# Redesigning a Minibinder for an XRE-Family Regulator, One Mutation at a Time

The target is a transcriptional regulator with an XRE-family HTH domain, from Negativicutes.

Target sequence: MAIHIDNKLLGIKISYYRKRKGYTQYQLAERINISQSYMAKIECGFLSNCVSLGVLNNIANELEVSIDKLISLD

Starting binder, a minibinder of 87 residues: SLKRTLRGALEFMVSAAAEDQKDLAERIVKEALKMLEEEEEVTEEAFKRIRKFLLEELANSPERTEELETIFRNQLDDFEMVLKENQ

Modelled complex:
Amino acid sequence: MAIHIDNKLLGIKISYYRKRKGYTQYQLAERINISQSYMAKIECGFLSNCVSLGVLNNIANELEVSIDKLISLD
Amino acid sequence: SLKRTLRGALEFMVSAAAEDQKDLAERIVKEALKMLEEEEEVTEEAFKRIRKFLLEELANSPERTEELETIFRNQLDDFEMVLKENQ
């Protein structure tokens, strides 16, 4: 059984936790070594593929939230 | 400067827009850029006028997508954080 990730909800949660941390999209993207454009696409939920586990882990670490919290459907 | 920073945020809205949304984004942002160029400095009041214009024009555009709305809102929210940090 595959884990179901809602990219739109993931993007909303990332945006929420990022703003709570006081990071702009540019600042977070820079810290995790991805482009600002890719960060924007993640937060919009308009990726054709799932966010890689490496990128997701780096986001989670920088925002100090668990990956489970980011990918949960709650 | 704040003016250069806001100009960059506005230009990013167009570049980040999906291909079928670029004409809409460009139309709205072009007018917002005119408003910005009329300002000597980006005050909180000037930013509020530009933000209101952008969001109202987007909301009144039936071809808009949620993606474009998110792009606009995130760039405006990010600039607001920068503006408050520079008080």
């Amino acid at each position: 059984m595959a884990i179901h990730i809602d990219n739109k909800l993931l993007g909303i949660k990332i945006s929420y936790y990022r703003k709570r941390k006081g990071y702009t999209q540019y600042q977070l993207a820079e810290r995790i070594n991805i482009s600002q454009s890719y960060m924007a696409k993640i937060e919009c939920g308009f990726l054709s593929n799932c966010v890689s586990l490496g990128v997701l882990n780096n986001i989670a670490n920088e925002l100090e939230v668990s990956i489970d919290k980011l990918i949960s459907l709650d | 400067s704040l003016k250069r920073t806001l100009r960059g945020a506005l230009e990013f809205m167009v570049s980040a827009a999906a291909e079928d949304q670029k004409d809409l984004a460009e139309r709205i942002v072009k007018e917002a850029l005119k408003m910005l160029e009329e300002e000597e400095e980006v005050t909180e009041e000037a930013f509020k006028r530009i933000r209101k214009f952008l969001l109202e024009e987007l909301a009144n555009s039936p071809e808009r997508t949620e993606e474009l709305e998110t792009i606009f809102r995130n760039q405006l929210d990010d600039f607001e954080m920068v503006l408050k940090e520079n008080q």

Every structure and every binding effect described here was computed; nothing was measured in a lab.

## F12R

The first mutant changed Phe12, on the binder's helix 1, to arginine. This swapped a greasy aromatic ring for a long, positively charged chain. The starting complex had no reliably modelled arrangement, so what Phe12 touched at this stage could not be said.

Introducing F12R into the binder was predicted to lower its affinity for the target. The mutant's pose was no more trustworthy than the starting one, so the contacts offer no explanation. The starting design remained the baseline.

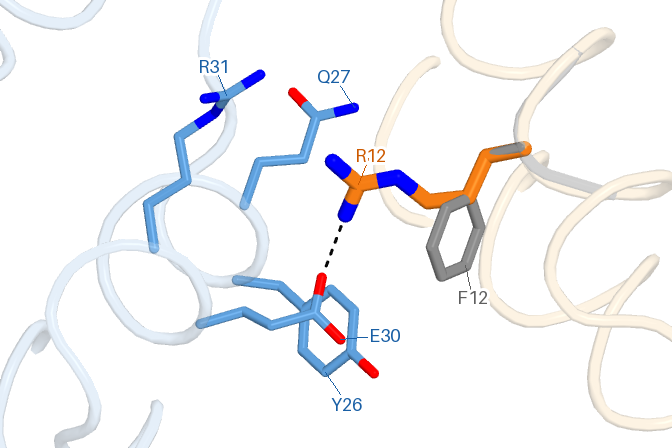
Close-up of F12R, with the old side chain in gray, the new one in orange and target residues Tyr26, Gln27, Glu30 and Arg31 in blue. In every panel, a dashed line is a polar contact in that particular model; the discussion ignores those that don't recur across predictions.

## E26K and E85R

Two mutations came together here, each replacing a negative side chain with a positive one. E26K sat on the binder's helix 2 and E85R on helix 4, near the end of the chain. As the baseline still lacked a dependable pose, the contacts of the two original glutamates were unknown.

Assessed together, E26K and E85R gave a binder predicted to outperform the baseline by a large margin. In the new model, the binder's Arg85 hydrogen-bonded to the backbone of the target's Gly22 and packed against that residue. Lys26 had no lasting contact with the target. Arg85 therefore looks like the likelier contributor, but the two mutations were never separated. Both were carried forward in the new baseline.

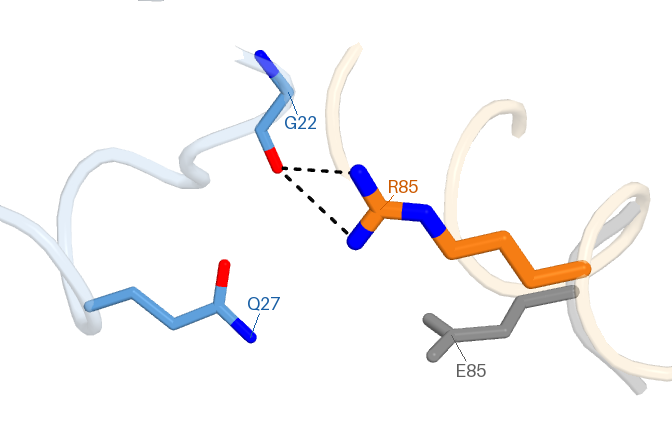
Close-up of E85R, with target residues Gly22 and Gln27.

## A16E

Ala16 lies on the binder's helix 1, one turn along from Phe12. In the baseline, its small methyl side chain made no lasting contact with the target. The mutation to glutamate added length and a negative charge.

Relative to the baseline, A16E was predicted to make the interaction with the target much stronger. Glu16 formed a salt bridge with the target's Lys41, and it both hydrogen-bonded to and packed against the target's Ser37. The likely reason is simple: a negative side chain now faced a positive one where there had been only a methyl group. A16E joined the baseline.

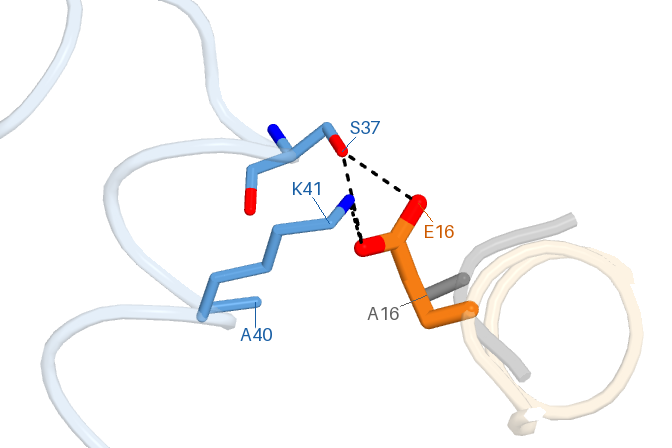
Close-up of A16E, with target residues Ser37, Ala40 and Lys41.

## E16A and K84E

This double mutant returned position 16 to alanine and also changed Lys84, on the binder's helix 4, to glutamate. In the baseline, Glu16 held the target's Lys41 and Ser37, while Lys84 had no steady partner on the target.

Flagging E16A with K84E: the pair was probably much looser than the baseline, according to the prediction. Ala16 lost all of the contacts Glu16 had made, and Glu84 gained none. The missing salt bridge probably mattered, though the charge reversal at position 84 may also have contributed. The baseline did not change.

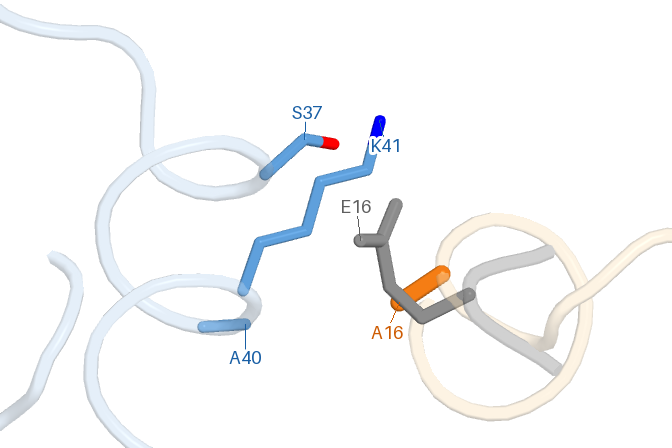
Close-up of E16A, with target residues Ser37, Ala40 and Lys41.

## E67R

Glu67 is on the binder's helix 4, where it packed against the target's Phe46. The mutation to arginine reversed its charge.

Should the binder carry E67R, the prediction was that its affinity for the target would fall sharply. Arg67 still packed against Phe46 and also reached the target's Cys44, so contact was not what went missing. However, its positive charge now sat close to the target's Lys41, and repulsion between the two is the probable cause. The mutation was dropped.

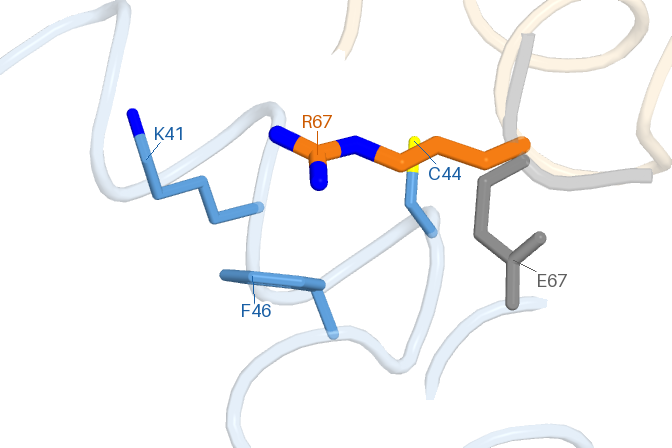
Close-up of E67R, with target residues Lys41, Cys44 and Phe46.

## V82R

Val82, also on the binder's helix 4, made only glancing contact with the target's Thr24. Arginine in its place was far larger and carried a positive charge.

Introducing V82R into the binder was predicted to lower its affinity for the target by a wide margin. The model no longer settled on a dependable arrangement, so no new contacts can be described. Perhaps a bulky, charged side chain was poorly tolerated where a compact, nonpolar one had been. The baseline stood.

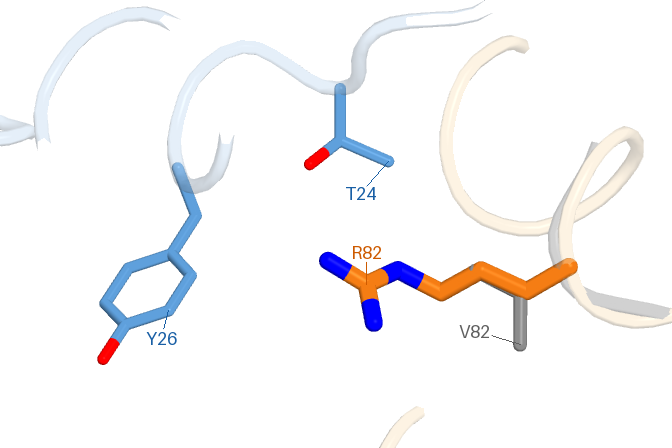
Close-up of V82R, with target residues Thr24 and Tyr26.

## R85Y

This mutant revisited position 85 on the binder's helix 4. Arg85 was hydrogen-bonding to the backbone of the target's Gly22 and packing against it. Tyrosine offered an aromatic ring and a hydroxyl group, but no positive charge.

Assessed as a single change, R85Y was predicted to underperform the baseline badly. Tyr85 kept no lasting contact with the target. Its ring and hydroxyl apparently could not stand in for arginine's long, charged side chain. Arg85 stayed.

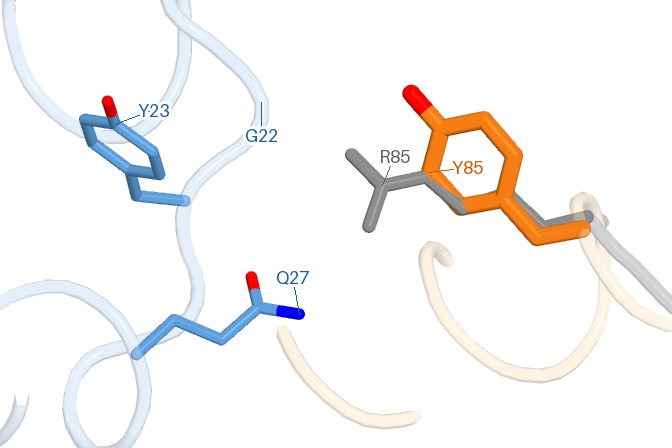
Close-up of R85Y, with target residues Gly22, Tyr23 and Gln27.

## F12Y

With a dependable pose now available, the role of Phe12 on the binder's helix 1 was visible: it packed against the target's Gln36, Ser37 and Ala40. Tyrosine kept the ring and added a single hydroxyl group.

Relative to the baseline, F12Y was predicted to make the interaction with the target much weaker. The mutant had no trustworthy pose, so the fate of the ring is unknown. One possibility is that the added polar group did not suit a spot that had held a purely nonpolar ring. Phe12 was kept.

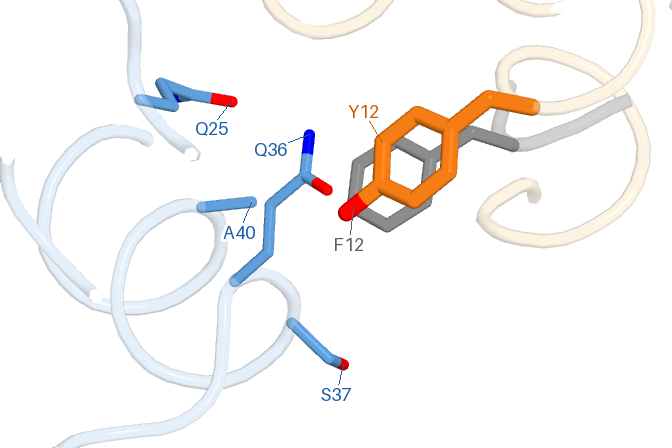
Close-up of F12Y, with target residues Gln25, Gln36, Ser37 and Ala40.

## T70I

Thr70, on the binder's helix 4, packed against the target's Cys44. Isoleucine replaced its hydroxyl group with more hydrocarbon.

Flagging T70I: the mutant was probably tighter than the baseline, by a clear predicted step. Ile70 packed against the same cysteine, so the list of contacts did not change. The gain may come from the larger nonpolar surface that isoleucine offers. T70I was carried forward.

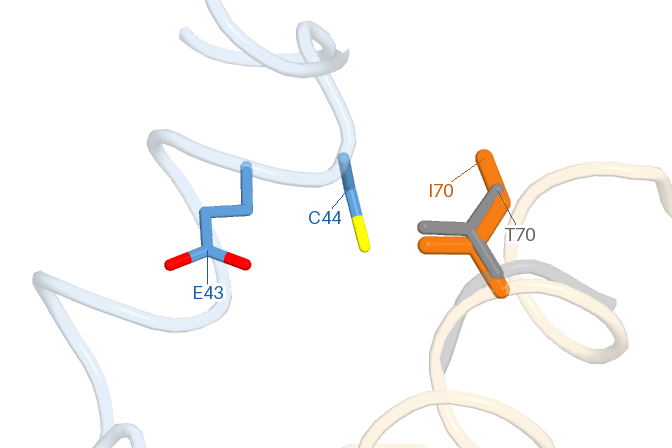
Close-up of T70I, with target residues Glu43 and Cys44.

## F12D and E16V

This double mutant altered two contact residues on the binder's helix 1. Phe12 packed against the target's Gln36, Ser37 and Ala40, while Glu16 bound the target's Ser37 and Lys41. Aspartate put a negative charge at position 12, and valine removed one from position 16.

Should the binder carry F12D and E16V, its affinity for the target was predicted to fall steeply. No dependable pose emerged. The pair gave up both an aromatic ring and a salt-bridging acid, and the result cannot say which loss cost more. The baseline was unchanged.

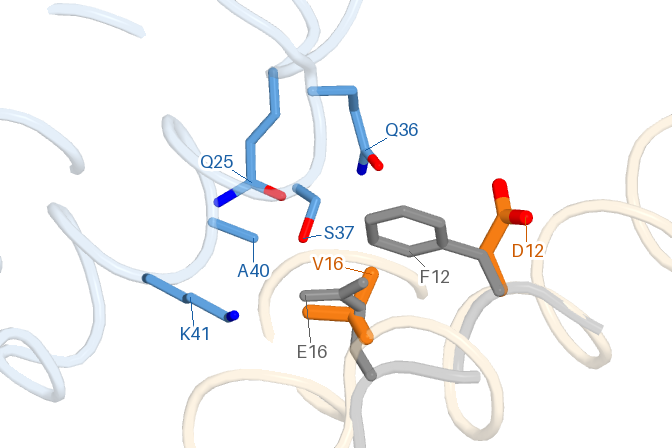
Close-up of F12D and E16V, with target residues Gln25, Gln36, Ser37, Ala40 and Lys41.

## R85I

In the current baseline, the binder's Arg85 hydrogen-bonded to the target's Gln27 as well as to the backbone of Gly22. Isoleucine is nonpolar and can make no side-chain hydrogen bonds.

Introducing R85I into the binder was predicted to lower its affinity for the target greatly. Ile85 held no steady contact with the target. Losing the hydrogen bonds is the likely reason, and Arg85 remained.

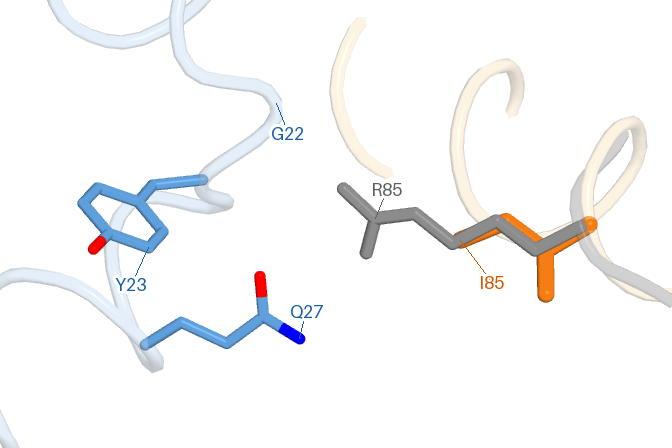
Close-up of R85I, with target residues Gly22, Tyr23 and Gln27.

## F12L

Leucine kept position 12 nonpolar but removed the ring that packed against the target's Gln36, Ser37 and Ala40.

Assessed on its own, F12L was predicted to fall far short of the baseline. The model again lacked a reliable pose. Greasiness alone was apparently not enough here, perhaps because leucine is smaller and lacks the flat aromatic face. Phe12 stayed.

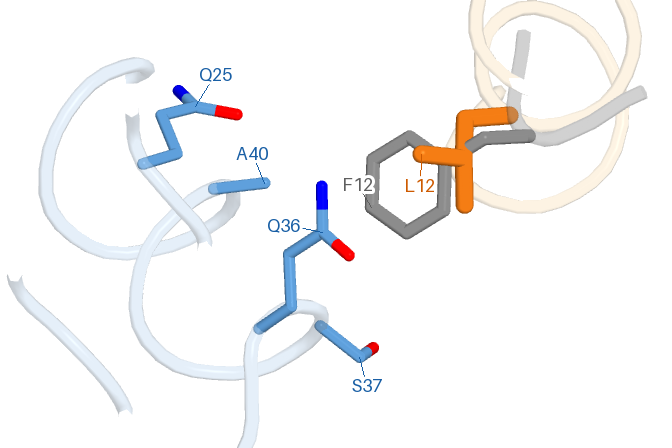
Close-up of F12L, with target residues Gln25, Gln36, Ser37 and Ala40.

## D23G

Asp23 sits on the binder's helix 2 and had no lasting contact with the target. Glycine removed its side chain altogether.

Relative to the baseline, D23G was predicted to make the interaction neither stronger nor weaker. Gly23 was equally uninvolved, which fits a position away from the interface. The mutation was not adopted.

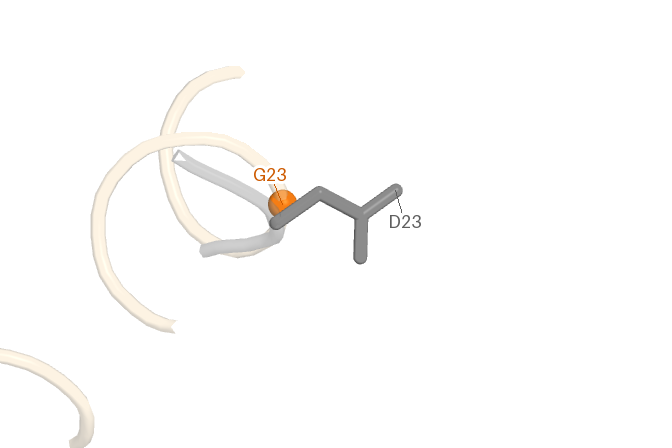
Close-up of D23G, with no target residue near enough to be drawn.

## S15K and E67H

Ser15, on the binder's helix 1, had no steady contact with the target. Glu67, on helix 4, packed against the target's Cys44 and Phe46. The mutant carried lysine at 15 and histidine at 67.

Flagging S15K with E67H: the pair was probably indistinguishable from the baseline, by prediction. Lys15 only brushed the target's Ser37. His67 kept the packing against Cys44 and Phe46 and added a hydrogen bond to the backbone of Cys44. That extra bond brought no visible overall gain, though the pairing could hide small opposing effects. Neither mutation was kept.

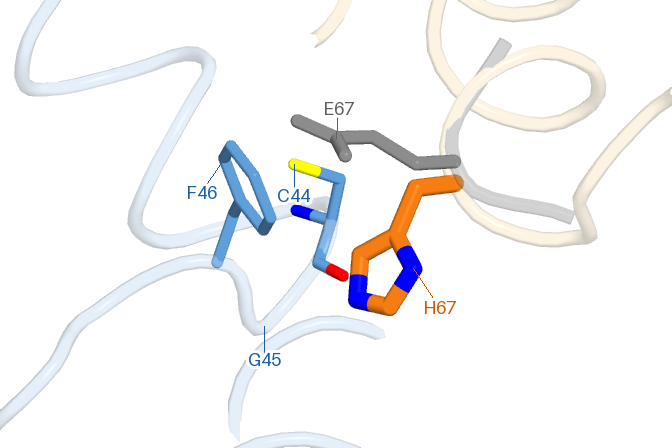
Close-up of E67H, with target residues Cys44, Gly45 and Phe46.

## L36V

Leu36, on the binder's helix 2, made no steady contact with the target. Valine is slightly smaller and just as nonpolar.

Should the binder carry L36V, its affinity for the target was predicted to hold steady. Val36 touched nothing on the target either, so a mild change away from the interface had little to disturb. The baseline stayed as it was.

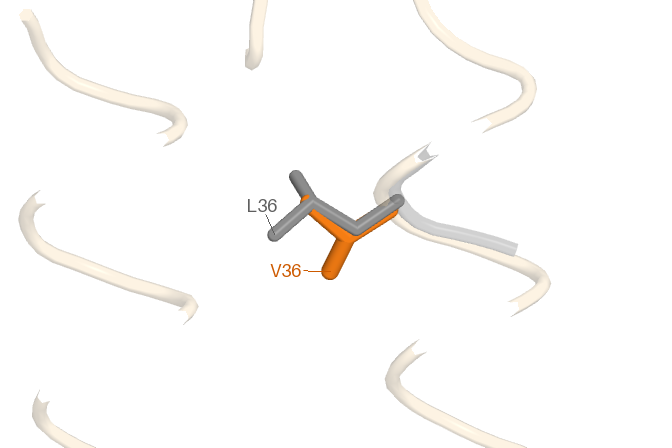
Close-up of L36V, with no target residue near enough to be drawn.

## F12M

Methionine at position 12 was long, flexible and nonpolar, but not aromatic. It replaced the Phe12 ring packed against the target's Gln36, Ser37 and Ala40.

Introducing F12M into the binder was predicted to lower its affinity for the target by a large margin. Once more, no dependable pose resulted. As with leucine, a nonpolar chain without a ring seemed a poor substitute. Phe12 was retained.

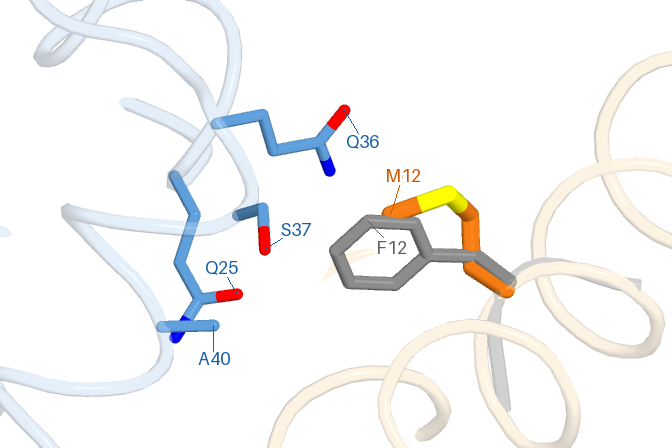
Close-up of F12M, with target residues Gln25, Gln36, Ser37 and Ala40.

## E44M and E67H

E67H appeared again, this time beside E44M on the binder's helix 3. Glu44 had no steady contact with the target, while Glu67 packed against the target's Cys44 and Phe46.

Assessed as a pair, E44M and E67H were predicted to perform like the baseline. Met44 stayed clear of the target, and His67 packed against the same two residues as glutamate had. Preserved packing is a reasonable explanation. The baseline kept both glutamates.

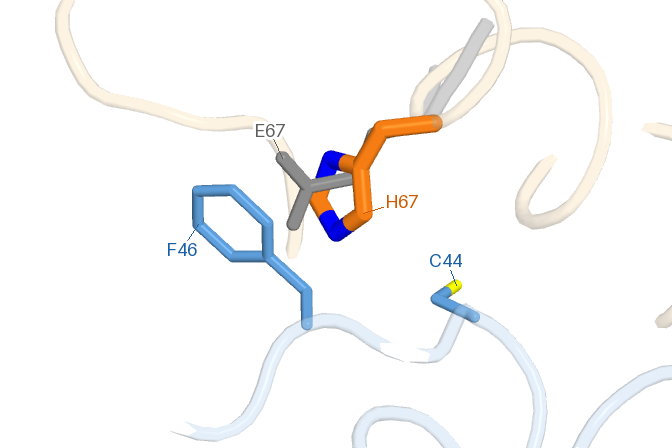
Close-up of E67H, with target residues Cys44 and Phe46.

## A18S

Ala18 lies in a loop of the binder and made no lasting contact with the target. Serine added only a hydroxyl group.

Relative to the baseline, A18S was predicted to leave the interaction neither stronger nor weaker. Ser18 found no steady partner on the target, in keeping with a small change outside the interface. It was not adopted.

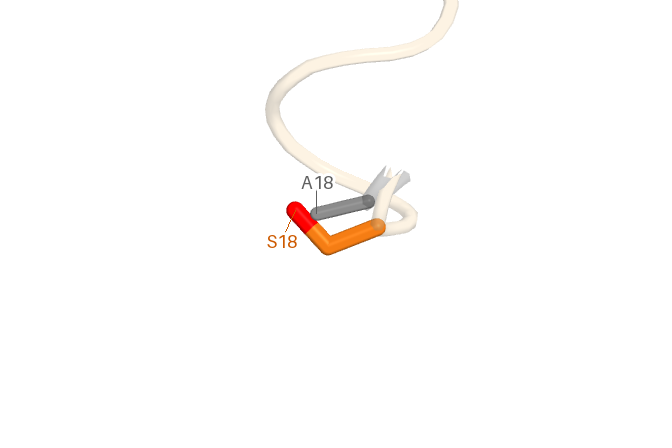
Close-up of A18S, with no target residue near enough to be drawn.

## The final design

The best design overall was the T70I mutant, which carried E26K, E85R, A16E and T70I. It was predicted to bind far better than the starting design.

Final binder sequence: SLKRTLRGALEFMVSEAAEDQKDLAKRIVKEALKMLEEEEEVTEEAFKRIRKFLLEELANSPERTEELEIIFRNQLDDFEMVLKRNQ

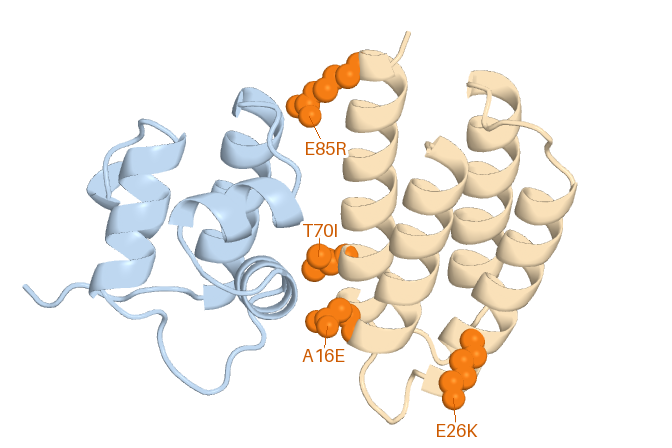
The whole final complex, with the target in pale blue, the binder in pale orange and the side chains that differ from the start as orange spheres.

## What this target wants from a binder

The predictions favor a binder that presents helices 1 and 4 to the target. On helix 1, position 12 wants phenylalanine. Tyrosine, leucine and methionine each fared much worse alone, arginine lost ground in the starting design, and aspartate failed alongside E16V. Position 16 favors glutamate, which can pair with the target's Lys41. Its arrival as a single mutation helped greatly, while its two removals were each coupled to another change.

On helix 4, position 85 favors arginine to reach the target's Gly22 and Gln27; tyrosine and isoleucine both lost that grip. Position 70 prefers isoleucine to threonine beside the target's Cys44. Position 67 seems to accept glutamate or histidine, though histidine was only tried in pairs. Arginine is best avoided there, close to Lys41, and also at position 82.

Other helix 4 residues filled out the final predicted interface but were never mutated, so their importance is only inferred. The acids Glu66, Asp77 and Asp78 formed salt bridges with the target's Lys8, Lys19 and Arg18, respectively. Asn74 and Gln75 added hydrogen bonds, and Ile71 and Met81 added nonpolar packing. The broad pattern is acidic side chains facing the target's positive patches, nonpolar ones at Cys44 and around Ala40, and an arginine reaching Gly22. Changes at positions without target contact, such as 18, 23 and 36, were predicted to matter little.